Editing a minibinder against an Aquitalea chaperone

A lone glycine, set among arginines and bulky hydrophobic residues, marks the middle of the binding strand on this molecular chaperone from Aquitalea. A 68-residue minibinder is modelled alongside it. All structures and binding outcomes here come from computational prediction, and none has been measured.

Target: MKAIISYFTLISIAGWVVPANADTSINGTRIIYPADKKEITFTVNNNGKKASLIQSWVDEGNPKDTPDNTTAPFILTPPISIIAPEKSQNIRVRYTGEIKLPTEKESLFWVNVLEIPQNIDAPNQLRIGLRTRIKFFFRPENLPIKPEDINKKLSWHIEKKTGNGKWVTSVKNNSPYYVTFSEINIKTKEINGMVDLAPQNSMIAPNSSTEYELKPYKSESKQGINFSIINDYGGQSSFTANTEE

Starting binder: MLKVRVEPSKKAEGKYTPEIYLESPDGGVYILLIQVLNLSKEQIVTLRANSGKTLRVRVTKDSVEVEE

Predicted starting complex, target first:
């Protein structure tokens, strides 16, 4: 049987992947809502050549929630809009106060932007949409440390497990913020290793701990615990911590 | 590095609506929502990211497979 499949798909339906990118004014991979603000704004860019219909909503951590069933205490305006080619839409977000949120630590939500390009009629019908889901932190005012000092509230413990001989590091987040790691490399007299970070294990909630296996890694890093966290602007902030903690 | 994950379609009265998750370690999640309406032959859809990277998706009336 001839492989007609590969030839047929060379003239594909123009699928669009429109990630949030560095050219947006305020929206990397996260949004910060300071609790003392009555509203915030984020921007959705249409970098494509056709108009896009978008829908936006906030969920509480279940990616299968829909705009119809979310109970997150935020209103987005406009919730639905059409964005012309190469134009942008500002989305306003307002905390309703309908659900009381903790005042001593960040609360995690997720902003969703669903973009549906218009389908051009074809003999085989596919519709391809893109849903962008990014972290949204509700941040109380007057937290006891500033975001730039989060590194000072991380407690590290390195040990060799007696059961299997593997090296692990434990990290306690003693801050009121969610902390997302992008890099963890550890160099001591006894070990030179790294953590194999994955999206599902790279974030530590306020006042929570996690444990990572260390894998061998020859590093030009300096002695100690070398780590990077994702800052409020989507960039990396890098630090070195001492191993005795 | 992006992780690619295919979620099976929810059962919804004869519709096939799989989802492909593209998960960034830095917190971004991109979900490719595919709706198969009336597809008699297999199709290969090529998606291009702004970085220039491509993702090939093989779509049939009841399956989705990510290539490369």
């Amino acid at each position: 049987m001839k492989a007609i499949i590969s030839y047929f798909t060379l003239i594909s339906i123009a699928g669009w992947v429109v990630p949030a990118n560095a050219d947006t004014s305020i929206n990397g991979t996260r949004i910060i809502y300071p609790a003392d603000k009555k509203e915030i704004t984020f921007t959705v860019n249409n970098n494509g050549k056709k108009a896009s219909l978008i829908q936006s909503w906030v969920d509480e951590g279940n990616p299968k929630d829909t705009p119809d069933n979310t109970t997150a205490p935020f209103i987005l305006t406009p919730p639905i809009s059409i964005i012309a080619p190469e134009k942008s839409q500002n989305i306003r977000v307002r905390y309703t106060g309908e659900i009381k949120l903790p005042t001593e630590k960040e609360s995690l939500f997720w902003v969703n932007v669903l973009e549906i390009p218009q389908n051009i009629d074809a003999p085989n019908q596919l519709r391809i949409g893109l849903r962008t889901r990014i972290k949204f932190f509700f941040r109380p005012e007057n937290l006891p440390i500033k975001p730039e000092d989060i590194n000072k509230k991380l407690s590290w413990h390195i040990e060799k497990k007696t059961g299997n001989g593997k090296w692990v590091t434990s990290v306690k987040n003693n801050s009121p913020y969610y902390v997302t790691f992008s890099e963890i490399n550890i160099k001591t007299k006894e070990i030179n290793g790294m953590v194999d970070l994955a999206p599902q294990n790279s974030m530590i909630a306020p006042n929570s701990s996690t444990e990572y296996e260390l894998k061998p890694y020859k590093s030009e890093s300096k002695q100690g615990i070398n780590f990077s966290i994702i800052n409020d602007y989507g960039g990396q902030s890098s630090f070195t911590a001492n191993t005795e903690e | 590095m992006l992780k690619v994950r295919v979620e099976p379609s929810k059962k919804a009265e004869g519709k096939y609506t799989p989802e492909i998750y593209l998960e960034s370690p830095d917190g971004g999640v991109y979900i490719l929502l595919i709706q198969v309406l009336n597809l008699s032959k297999e199709q290969i859809v090529t998606l291009r990211a702004n970085s220039g990277k491509t993702l090939r998706v093989r779509v049939t009336k009841d399956s989705v497979e990510v290539e490369e």

That glycine is the target's Gly129. Binder Val29, Ile31, Leu33, Gln35 and Leu37, running along the third strand into a loop, form backbone hydrogen bonds with target Arg133, Arg131, Gly129, Arg127 and Gln125, respectively. Each variant is made from the best design so far, the baseline, and compared with it.

L32T, in the binder's third strand, is predicted to weaken binding. Leucine rests against target Ile128, whereas threonine only grazes Ile128, Gly129 and Leu130, and the pose shifts. A short polar side chain probably covers this greasy spot less well, and new salt bridges from binder Asp26 do not compensate.

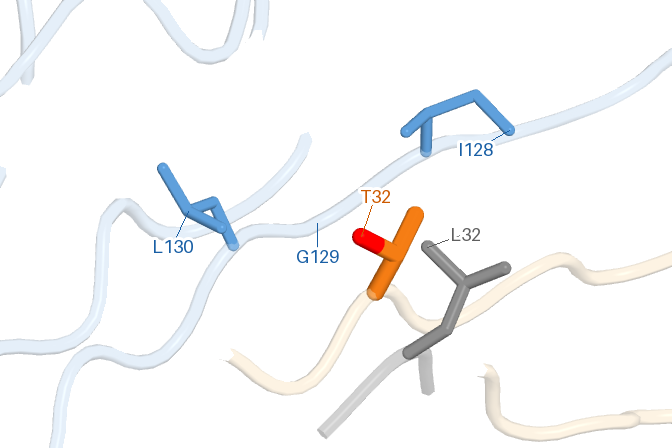
L32T beside target Ile128, Gly129 and Leu130, with the old side chain gray, the new one orange and target residues blue. In every panel, a dashed line is a polar contact in that particular model; only those that persist from model to model count as bonds in the text.

D26Y, I34Q and Q43M together underperform badly in silico. In the baseline, binder Asp26 sits against target Thr29 and Ile230, binder Ile34 skims target Leu126 and Arg127, and binder Gln43 leans on that same leucine. The variant cannot be placed reliably, and no single edit can be blamed.

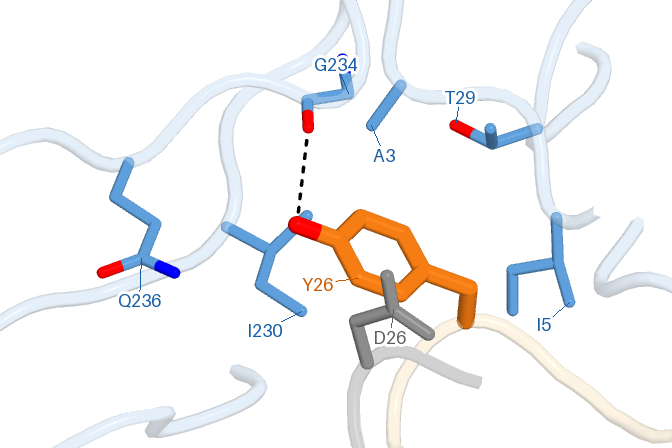
D26Y with target Ile5, Thr29 and Ile230 among its neighbours.

E42Q is predicted to be tolerated, with essentially no change. Neither side chain at this loop position keeps a steady hold on the target, which may be why the charge matters little, although the pose moves. The starting design remains the baseline.

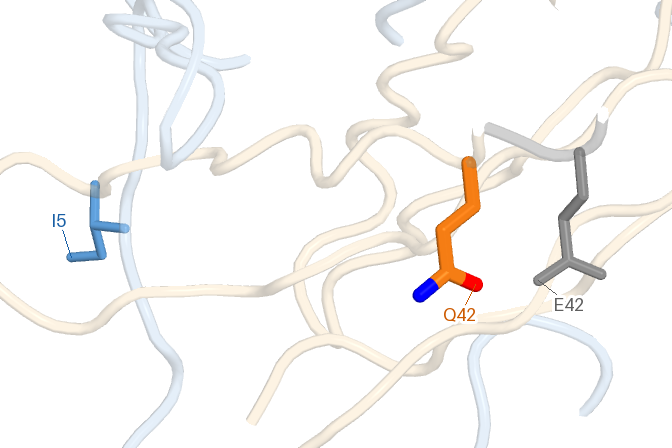
E42Q shown with target Ile5.

L39H is predicted to be severely damaging. This loop leucine lies against target Asn124 at one end of the paired strands, and with histidine no dependable pose emerges. A polar ring may be a poor substitute for aliphatic packing here.

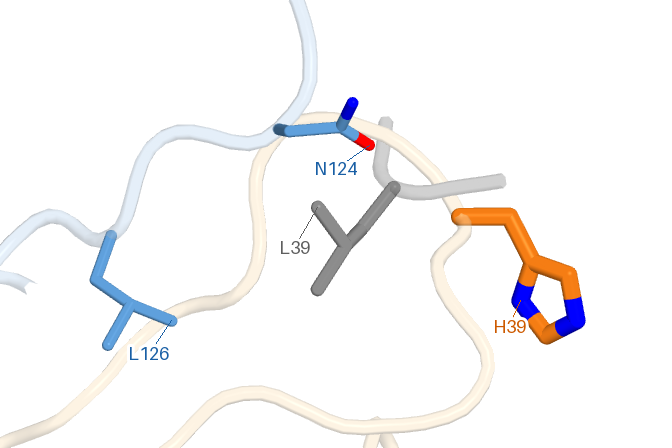
L39H near target Asn124 and Leu126.

Q35M is far inferior by the score. Binder Gln35 pairs with and lies against target Arg127, while the methionine variant finds no convincing placement. Methionine offers the same backbone groups, so the loss of a polar side-chain tip is a plausible cause.

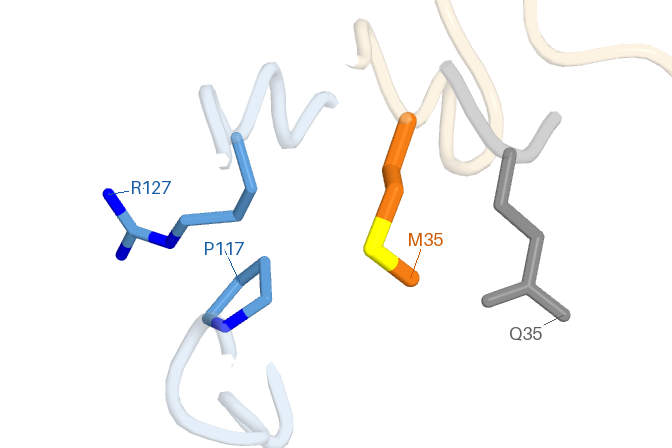
Q35M with target Pro117 and Arg127.

Y30Q, Q35R and L37I together outperform the baseline in silico. Binder Gln30 keeps the tyrosine's contact with target Thr132 and adds a hydrogen bond, as suits an amide facing a hydroxyl. Binder Arg35 preserves the backbone pairing with target Arg127, despite bringing like charges close. Binder Ile37 still pairs with target Gln125, but its packing moves to Asn124 and Arg127. In the shifted pose, binder Leu39 and Gln43 also engage target Gln125. The credit cannot be divided, and all three edits enter the baseline.

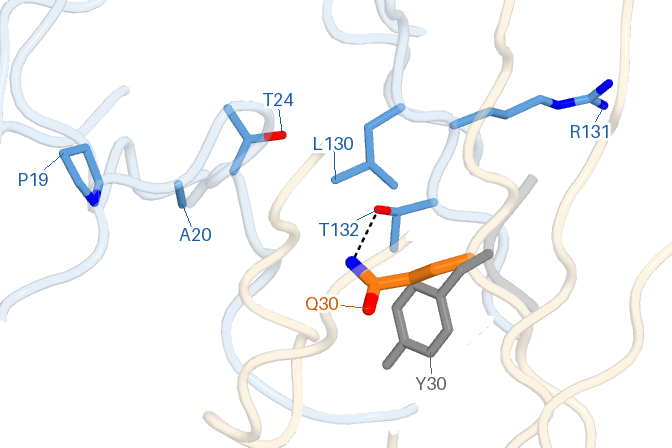
Y30Q with target Leu130, Arg131 and Thr132 among the residues drawn.

The combination of E23Q, I37V and V45E is predicted to weaken binding greatly. Baseline contacts join binder Glu23 to target Pro199, binder Ile37 to target Asn124 and Arg127, and binder Val45 to target Asn21 and Ile128. The variant has no trustworthy pose. A carboxylate beside target Ile128 is a reasonable suspect, but it is not tested alone.

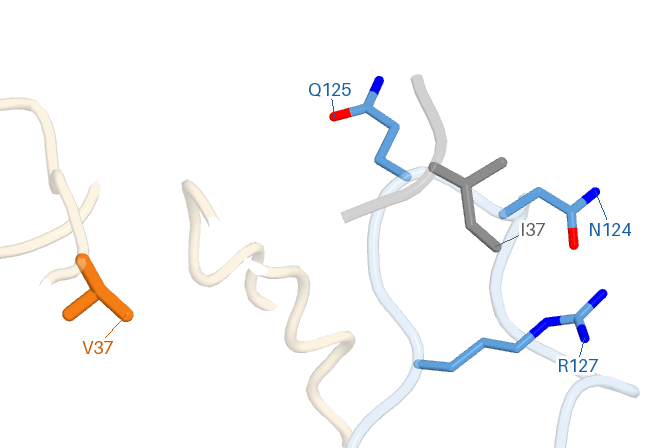
I37V near target Asn124, Gln125 and Arg127, with the variant laid onto the earlier design's pose.

With T46Y, the design underperforms by a wide margin in silico. Thr46, on the binder's fourth strand, nestles against target Ala20 and hydrogen-bonds to Pro19, Asn21 and Ala22 through its side chain or backbone. With tyrosine the placement becomes uncertain, perhaps because its hydroxyl sits too far out to serve so close a network.

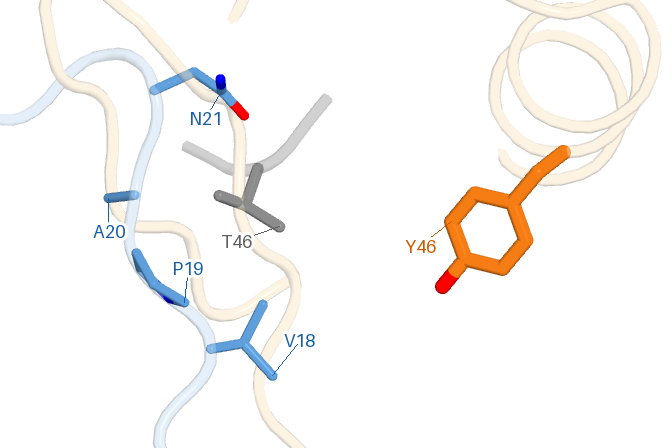
T46Y beside target Val18 through Asn21, with the variant laid onto the earlier design's pose.

P25Q, I37L and L47Y are jointly predicted to be very damaging. Binder Gln25 gains a hydrogen bond to the backbone of target Ser182, binder Leu37 keeps its pairing with target Gln125, and binder Tyr47 touches target Ala22 and Leu130 just as leucine does. The bonds around binder Thr46 rearrange, but the contacts do not explain so large a drop.

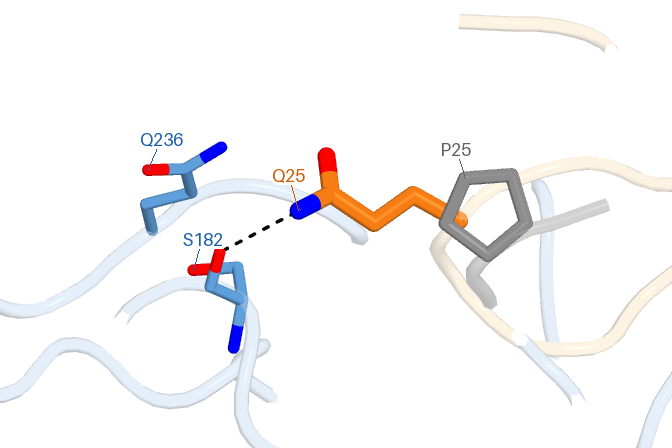
P25Q with target Ser182 and Gln236.

A variant carrying L33F, Q43T and V45K is much inferior by the score. In the baseline, binder Leu33 covers target Gly129, binder Gln43 engages target Gln125 and Leu126, and binder Val45 meets target Asn21 and Ile128. No reliable complex remains. Added bulk, shortened reach or a charge beside a hydrophobic residue could each contribute.

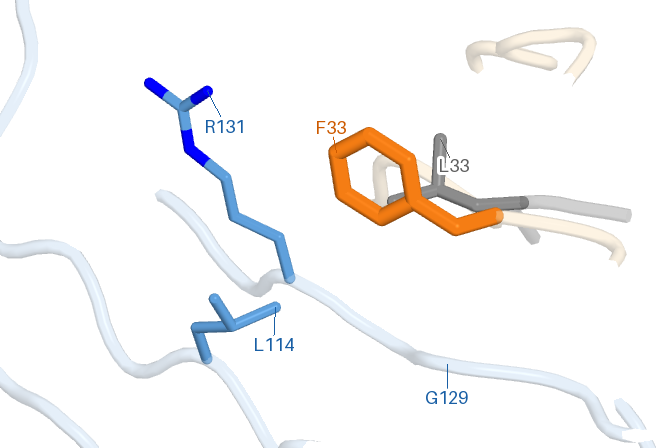
L33F near target Leu114, Gly129 and Arg131.

S40P is predicted to weaken binding sharply. The loop serine has no stable target contact, and proline gains one with target Asn124. However, the pose shifts, binder Val36 leaves target Leu126, and binder Leu39 and Gln43 let go of target Gln125. Proline's constrained backbone may distort the loop that positions them.

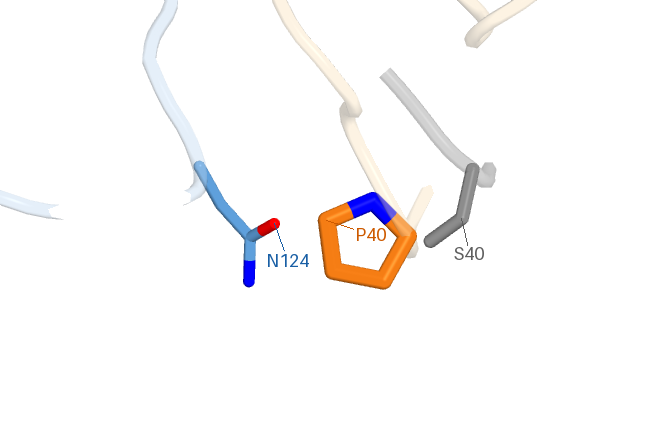
S40P beside target Asn124, with the old binder laid onto the new pose.

P25L underperforms heavily in silico. The loop proline only brushes the target, whereas leucine settles against target Leu197, Ala198 and Pro199. The binder shifts, and its Leu39 and Gln43 again lose target Gln125. Both variants that replace this proline fare poorly, suggesting that loop shape matters more here than added contact.

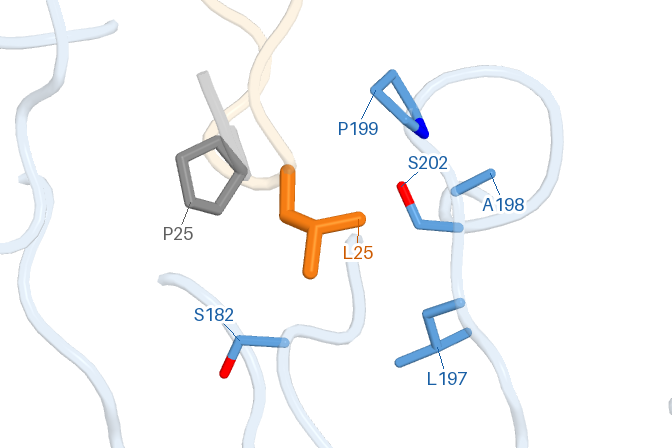
P25L with target Ser182, Leu197, Ala198, Pro199 and Ser202.

V36I is predicted to be highly damaging. Either third-strand residue touches target Leu126, but contacts made by binder Gln43, Val45 and Thr46 are lost. The extra carbon may nudge the neighbouring strand, though the local contact does not account for the size of the effect.

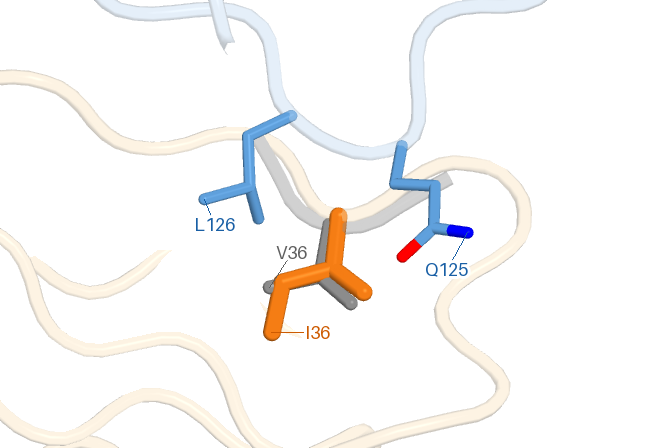
V36I near target Gln125 and Leu126, with the old binder laid onto the new pose.

Together, D26A, Q30Y and L39K are far inferior by the score. They remove the binder side chains that hydrogen-bond to target Thr29 and Thr132, and put a charge where leucine meets target Gln125. The variant lacks a credible pose, and the effect of restoring tyrosine cannot be separated from the rest.

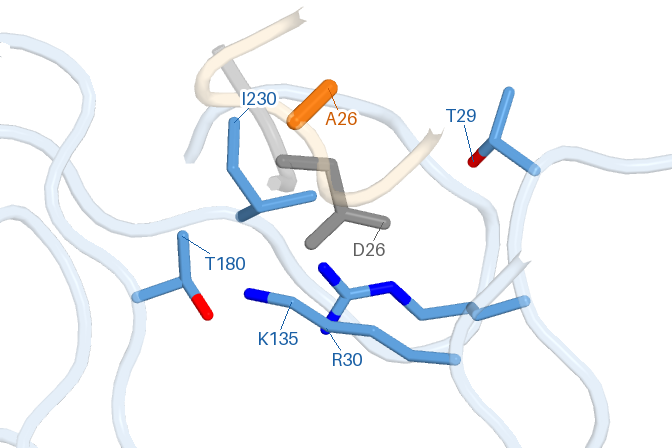
D26A among target Thr29, Arg30, Lys135, Thr180 and Ile230.

V29E is predicted to strengthen binding. Valine meets target Arg133 only through the backbone, while glutamate keeps that pairing, lies along the arginine and forms a salt bridge with it. Charge complementarity is the likely benefit, though the pose also shifts, bringing binder Leu2 and Leu22 onto target Phe8 and shedding some packing at the strand's far end. The edit is kept.

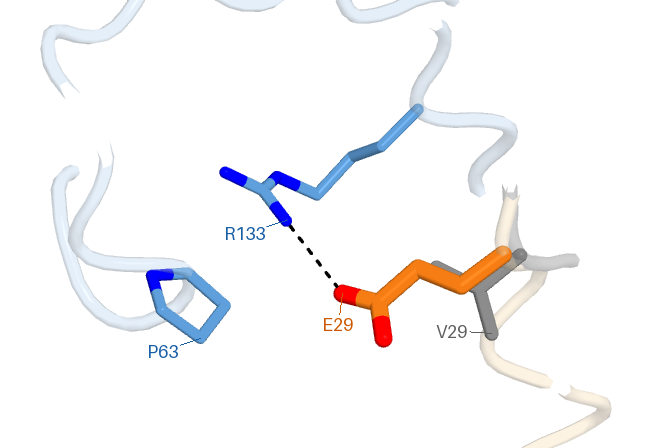
V29E with target Pro63 and Arg133.

The best design carries V29E, Y30Q, Q35R and L37I. It is far superior to the start by the score, and its interface is predicted with confidence.

Final binder: MLKVRVEPSKKAEGKYTPEIYLESPDGGEQILLIRVINLSKEQIVTLRANSGKTLRVRVTKDSVEVEE

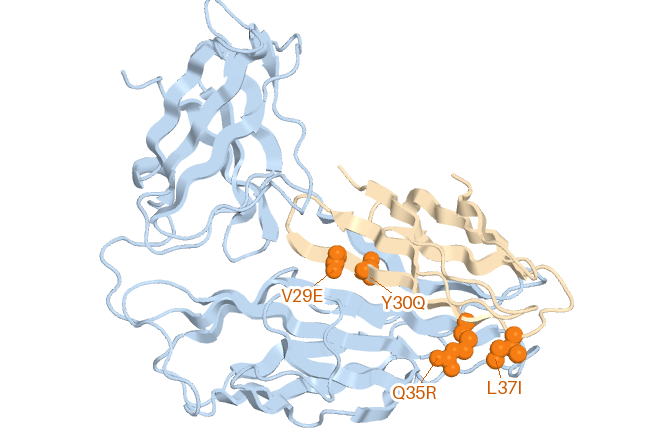
The final complex, with the target pale blue, the binder pale orange and side chains that differ from the start as orange spheres.

The predictions favor a binder whose positions 29, 31, 33, 35 and 37 pair with the target's backbone from Arg133 to Gln125. They favor glutamate at binder position 29, opposite target Arg133, and, as a group, glutamine at 30, arginine at 35 and isoleucine at 37. Around this pairing, they prefer the binder's aliphatic Leu32, Val36 and Leu39 and its compact, hydrogen-bonding Thr46 to the replacements tried. The fourth strand also engages the target's N-terminal segment, though its partners there vary between models.

The predictions disfavor methionine at binder position 35, proline at 40, loss of proline at 25, polar replacements at 32 or 39, and extra bulk at 36 or 46. A charge at 45 or removal of binder Asp26 also looks risky, but that evidence comes only from combined edits.